Side-chain changes in a minibinder against an anti-sigma factor antagonist

The binder covers a mostly helical surface on an anti-sigma factor antagonist from an unclassified Chloroflexota bacterium. Small and hydrophobic residues fill the middle of this surface, with charged residues around the rim. The target sequence may represent one domain of the protein.

Target sequence: MATAGERLKVRSADGAAIIDLPSEVDATTETVLRDAYVGAAAATRTIAFNFGGVEYINSTGIAVIVGILARARADGHVVRAFGLSDHYREIFQITRLSDFMAIFPSESSALGPR

Starting binder, 65 residues: SNKSDLEKEAEKIVDEVLDENGGKFSPEDRQLLKEVLKELAKIFDSEAFREFLRLLVKVLKEFNQ

A model of the two together, with the target as the first chain:
């Protein structure tokens, strides 16, 4: 039962790995997101998080994201984000998470040369 | 403890955990992470920030393996 969503979908496009985040990102997301990151990191240097399906992120979800982002930077990966709602984009900007993980308006822009 | 003490403790813990990663984390990224923690401490109440920090440390340590 707790294993029904045991894996996040990781897609490949244009030499990058795309991790489609679940609707709720919190402490319960830790294992599945960490495993998705490990798989993506083994396959590619550029990793993009798709927030398009995300409805809710709480403080523990932010901790998971920050922890994975710090590891990705230490491992030399480029991490990008797209699909953020206006609400969460503003939060990421205010907290300076956007300086850690570049935010793009679309999947195609997040996967582009820049 | 209060928010100021939590922020100082958080920075110390982050430095210790990042040093365990063999010093791969650049000084710029380390400083940026500390700035992010400082801004999050303003948004989260003390209980939420403590939960955030505990989980962050857990996640960072799990990657040290």

The binder's second helix lies along target T95, R96, L97 and F100, while its third runs from target S59 past G67 to R71. All structures here are computer predictions, and every effect is judged from the modelled interface rather than measured. Each variant is made from, and compared with, the best design so far, called the incumbent. Changes always refer to binder residues.

Variant 1. L33A+F44M is predicted to leave binding about the same. In the second helix, alanine still meets target F100, and in the following loop, methionine takes over the phenylalanine's contacts with target S59 and I62. A flexible hydrophobic chain seems able to stand in for the ring. The starting design remains the incumbent.

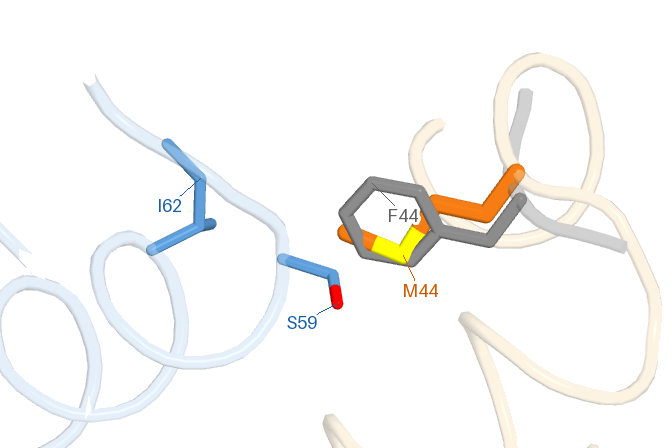
F44M beside target S59 and I62, with the old side chain in gray, the new one in orange and target residues in blue. Dashes in these pictures mark polar contacts in a single prediction; the text follows the consensus of the predictions, so the two can differ.

Variant 2. A48S+L56W is expected to be a weaker binder, and neither change is kept. Both lie in the third helix. Serine only grazes target S59, as alanine did, while tryptophan retains the leucine's contact with target V66 and adds A63. The large ring may crowd this spot, though the paired changes leave the cause uncertain.

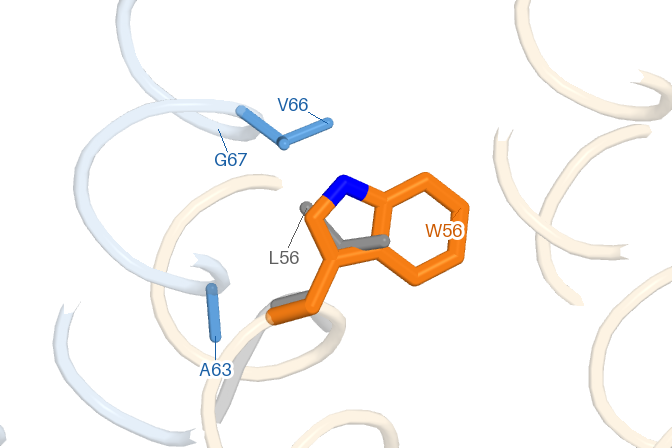
L56W with target A63, V66 and G67.

Variant 3. L60I makes little difference to predicted binding. Leucine in the third helix rests against target G67, whereas isoleucine only brushes G67 and A70. The looser fit has no evident cost, suggesting that this contact contributes little. The incumbent keeps L60.

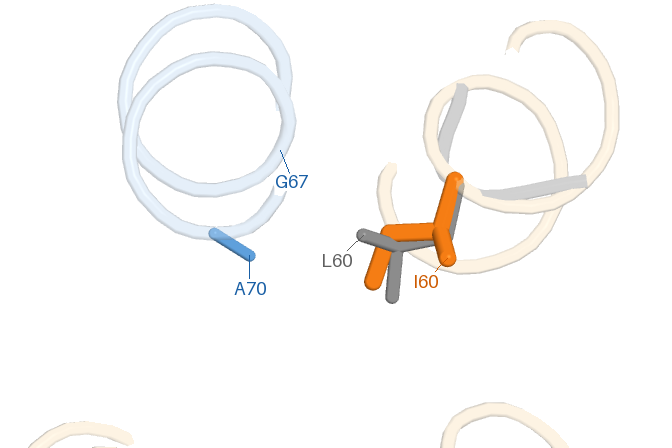
L60I near target G67 and A70.

Variant 4. With A48N+K58H, expected binding holds steady. Asparagine sits closer to target S59 than alanine did, and further along the third helix, histidine replaces the lysine's salt bridge to target E30 with a hydrogen bond. One polar partner may serve this acid about as well as another. Neither change is adopted.

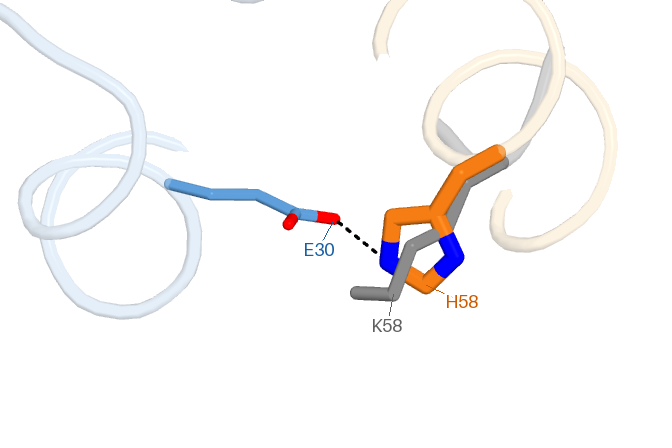
K58H and target E30.

Variant 5. L32F is predicted to diminish binding sharply. Leucine in the second helix touches target D99 and F100, but phenylalanine holds only F100. Its rigid ring may sit poorly here, although that small loss of contact hardly explains so large a drop. The incumbent stands.

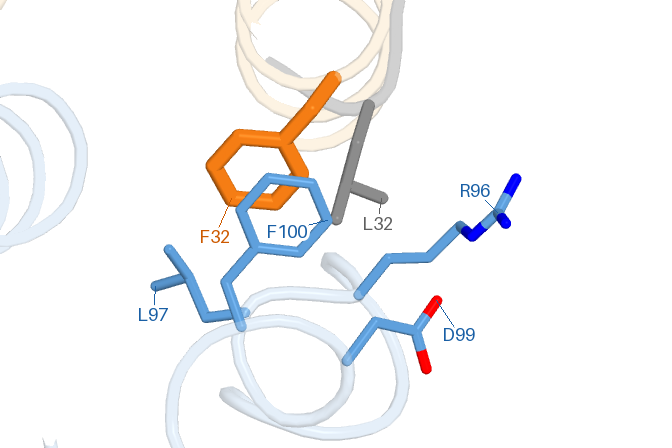
L32F with target R96, L97, D99 and F100.

Variant 6. D29I+L55Q is expected to be a stronger binder. In the second helix, isoleucine gives up the aspartate's salt bridge to target R73 but lies against both R73 and A74. In the third, glutamine preserves the leucine's contacts with target A27, T60, A63 and V64 and adds a hydrogen bond to E30. Either the added nonpolar cover or the new bond could be responsible, and both changes enter the new incumbent.

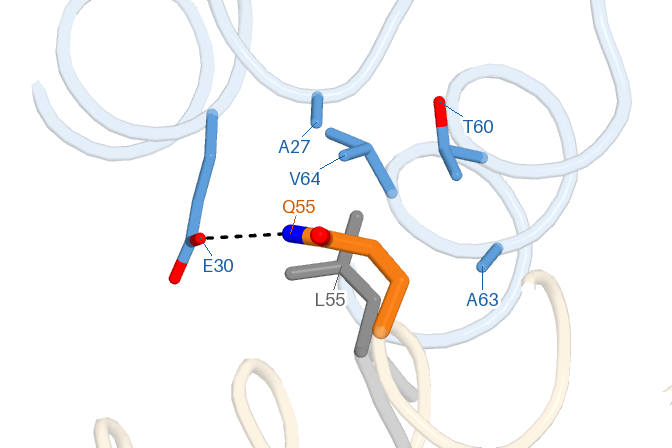
L55Q among target A27, E30, T60, A63 and V64.

Variant 7. F44T+V59I is predicted to be a much weaker binder and is dropped. Threonine in the loop loses the phenylalanine's hold on target S59 and I62. Isoleucine in the third helix meets target E30, V64 and G67 just as valine did, but binder F63 slips off target Y37. Since methionine was tolerated at 44, the short polar threonine is a plausible culprit, though extra bulk at 59 could also matter.

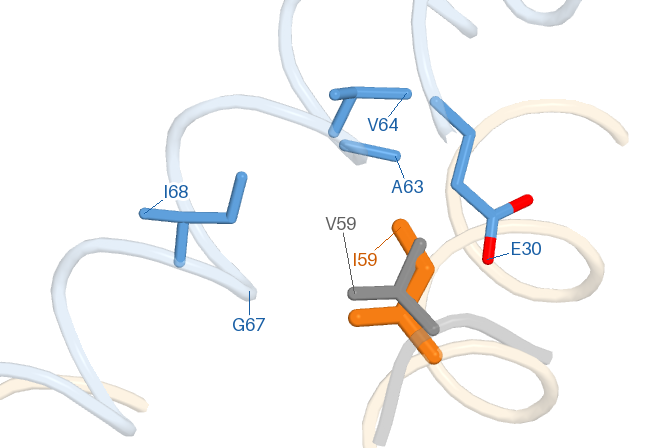
V59I with target E30, A63, V64, G67 and I68.

Variant 8. L32N+V36A greatly diminishes predicted binding. These second-helix positions leave their sites, with 32 losing target F100 and 36 losing target R96, L97 and F100. Asparagine instead hydrogen bonds to target E30, and alanine meets target V66 and G67. Such different partners imply that the binder has shifted, perhaps because too little hydrophobic bulk remains to hold the helix in place. The incumbent is retained.

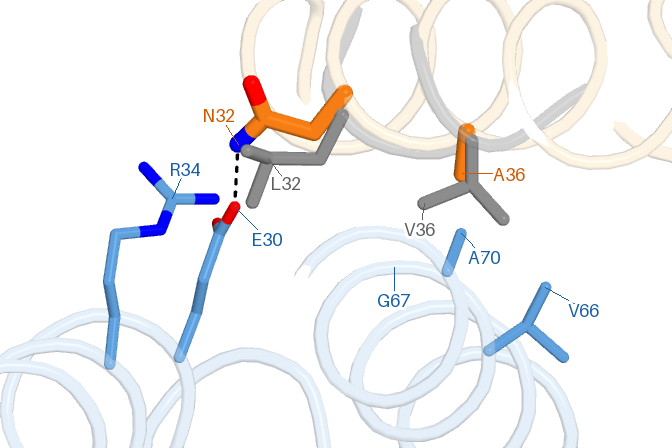
V36A and L32N near target E30, R34, V66, G67 and A70, with the old binder laid onto the new pose.

Variant 9. V36I is expected to bind about as well as the incumbent. Isoleucine touches the same target residues as valine: R96, L97 and F100. The site appears to have room for another methyl group without rewarding it, so valine stays.

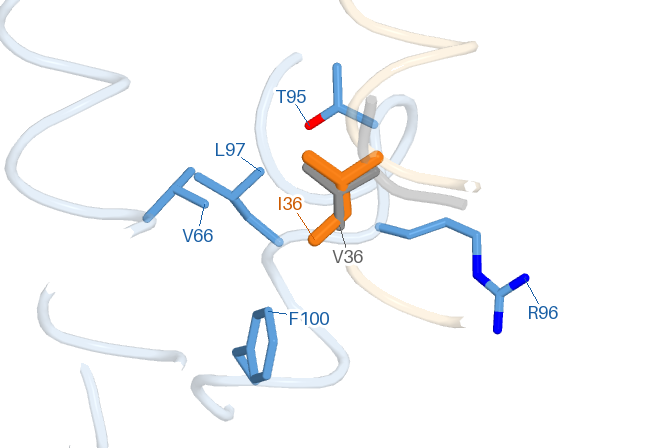
V36I with target V66, T95, R96, L97 and F100.

Variant 10. L32W is predicted to boost binding. Where the incumbent's leucine meets only target F100, tryptophan also reaches V66, L69, A70 and D99, and it hydrogen bonds to the backbone of target R96. Binder E28 and I29 now touch target F100, while L33 and V36 leave it. Tryptophan offers a broader ring and an NH donor, both absent from the phenylalanine of variant 5, which may explain their opposite outcomes. This design becomes the incumbent.

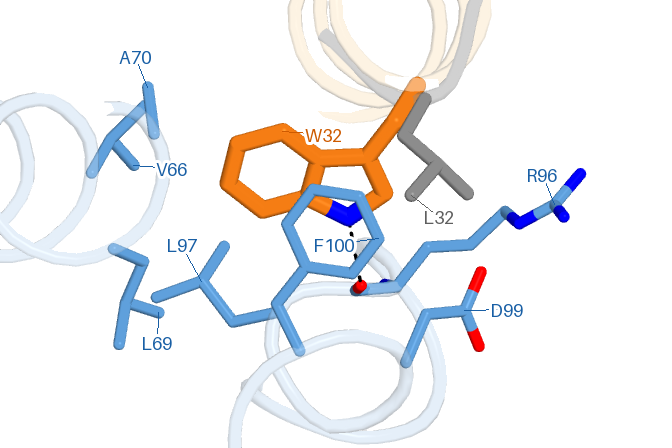
L32W among target V66, L69, A70, R96, L97, D99 and F100.

Variant 11. E39R leaves expected binding essentially unchanged. Arginine in the second helix keeps the glutamate's contact with target T95 and adds a hydrogen bond to the backbone of target I94. It also lies against target R96, where repulsion between positive charges may cancel the gain. E39 stays.

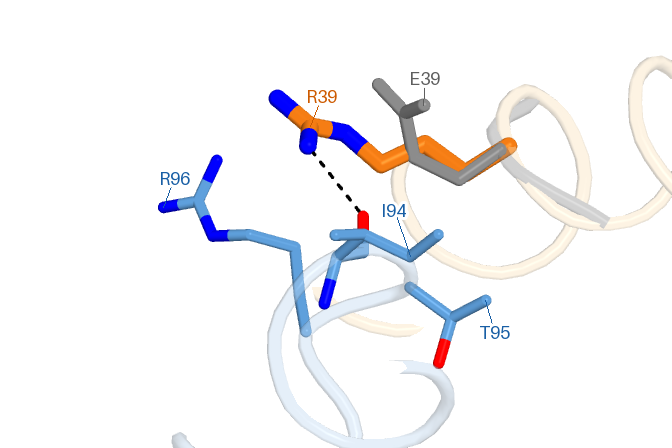
E39R beside target I94, T95 and R96.

Variant 12. For I43L+F63I, the prediction is neither stronger nor weaker binding. Position 43, in the second helix, remains only lightly engaged near target T95. In the third helix, F63 spans target R34, Y37, G67, I68 and R71, with a backbone hydrogen bond to R71, whereas isoleucine merely touches R71. Binder K24 gains a salt bridge to target D75, which may compensate. The incumbent is unchanged.

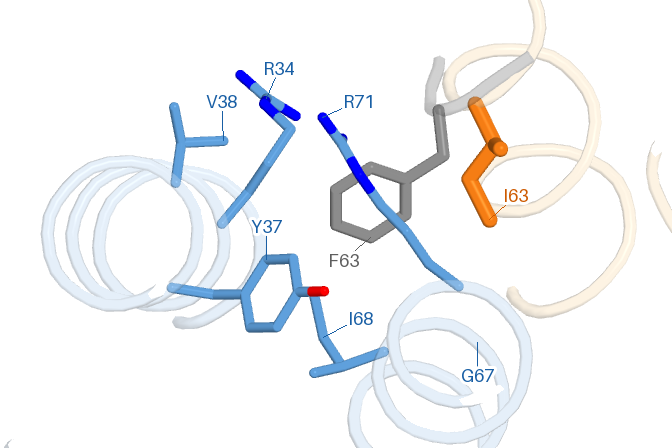
F63I with target R34, Y37, V38, G67, I68 and R71.

Variant 13. E62L+F63Y is also predicted to have little effect on binding. Leucine at 62 skims target E30 and R34, as the glutamate does in this incumbent. Tyrosine keeps only target G67 and R71 from the phenylalanine's contacts, and binder Q55 and K58 lose their polar bonds to target E30. The contacts do not explain why these losses are tolerated. Neither change is carried forward.

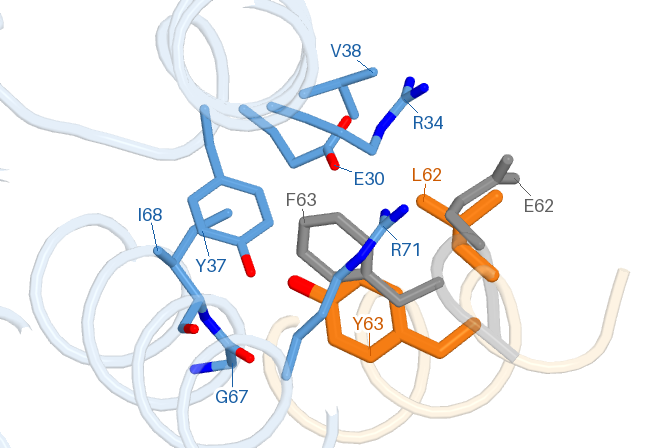
F63Y and E62L with target E30, R34, Y37, G67, I68 and R71.

Variant 14. L56R+F63V is expected to be a far weaker binder. The model cannot place it reliably on the target, so its contacts are unknown. In the incumbent, L56 lies against target V66 and F63 covers the patch around target Y37 and I68. Because isoleucine and tyrosine were tolerated at 63, a charge forced against V66 is the likelier cause, though untested alone. The variant is discarded.

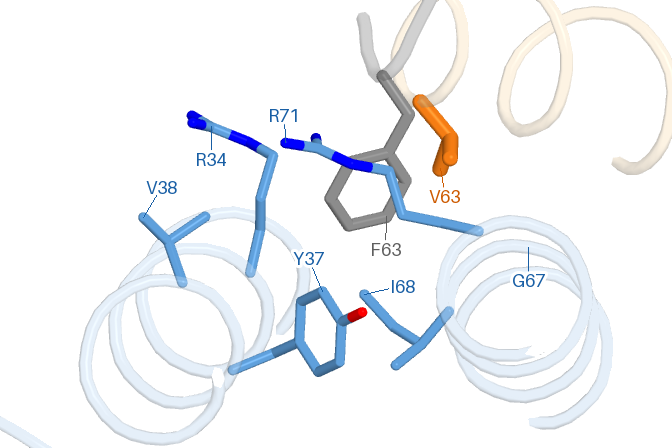
F63V at the site formed by target R34, Y37, V38, G67, I68 and R71.

Variant 15. V36D+V59T is predicted to diminish binding severely, and the incumbent stays. Valine at 36 nestles against target V66 and L97, which aspartate scarcely reaches. Threonine at 59 keeps target G67 and hydrogen bonds to E30, but loses V64. Both changes bring polar groups to largely nonpolar sites, where shedding water probably costs more than the new bonding repays.

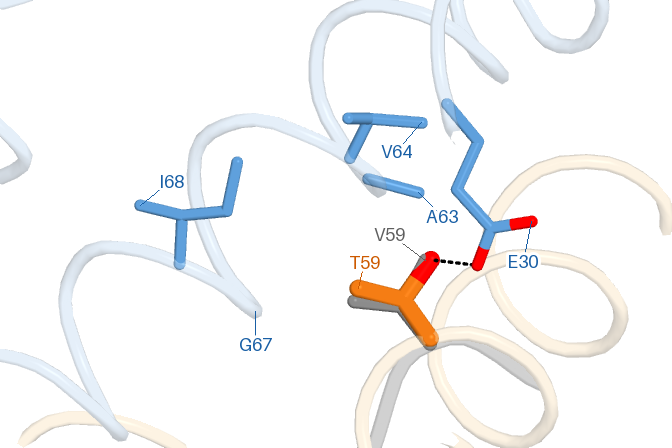
V59T with target E30, A63, V64, G67 and I68.

Variant 16. F25Y+A48E is predicted to boost binding. In the loop before the second helix, tyrosine retains target A70 and A74 and adds R71. Neighbouring binder K24 gains a salt bridge to target D75, though it also approaches the like-charged R71. Glutamate at 48 keeps the alanine's backbone hydrogen bond to target S59. The new contacts suggest that the gain arises in the loop, but neither change is isolated. Both pass into the new incumbent.

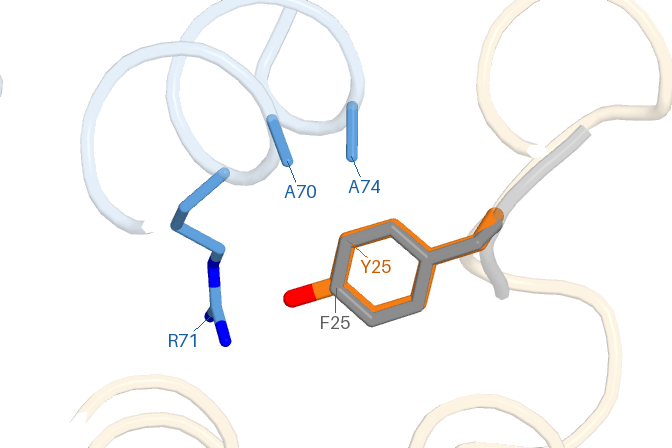
F25Y beside target A70, R71 and A74.

Variant 17. L56W+E62Y is expected to be a weaker binder and is set aside. Tryptophan again touches target A63 as well as V66. Tyrosine lies against target R34 but cannot form the salt bridge that glutamate now makes there, and binder K24 and Y25 lose contact with target R71. Both variants containing W56 fare worse, which strengthens the suspicion that it is too bulky.

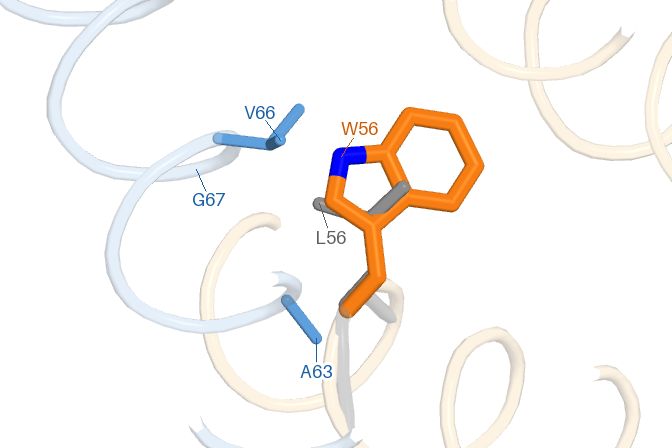
L56W alongside target A63, V66 and G67.

Variant 18. I29V has no appreciable effect on predicted binding. The shorter valine keeps target A70, R73 and F100 and gives up A74, a contact that seems dispensable. The incumbent retains isoleucine.

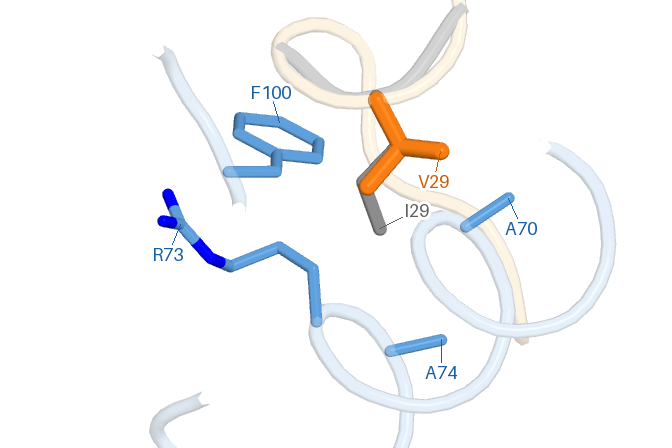
I29V with target A70, R73, A74 and F100.

The best design overall is variant 16, which carries F25Y+D29I+L32W+A48E+L55Q. Its interface is modelled with confidence, and it is expected to be a much stronger binder than the starting design.

Final binder: SNKSDLEKEAEKIVDEVLDENGGKYSPEIRQWLKEVLKELAKIFDSEEFREFLRQLVKVLKEFNQ

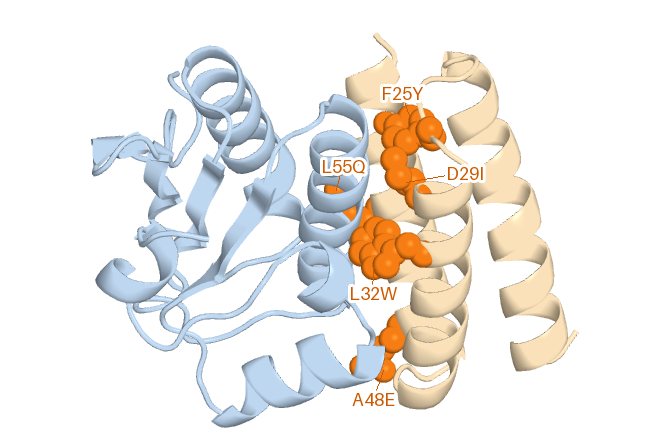
The final complex, with the target in pale blue, the binder in pale orange and the side chains that differ from the start as orange spheres.

Against this target, the predictions favor a hydrophobic centre with polar bonds at its edges. The clearest preference is for tryptophan at binder position 32, reaching from target V66 to F100 and bonding to the R96 backbone. Around it, they favor valine or isoleucine at 29 and 36, a sizeable hydrophobic residue at 44 against target I62, and leucine at 56 and valine at 59 over target V66 and G67. Binder L40 and F52 also cover target I62 but were never varied. At the rim, the favored design has tyrosine at 25 beside target R71 and glutamine at 55 bonding to target E30, each introduced with a second change. Positions 39, 60 and 63 appear more forgiving.

The predictions argue against phenylalanine at 32 and, from paired changes only, against asparagine at 32, alanine or aspartate at 36, threonine at 44, tryptophan or arginine at 56, and isoleucine or threonine at 59.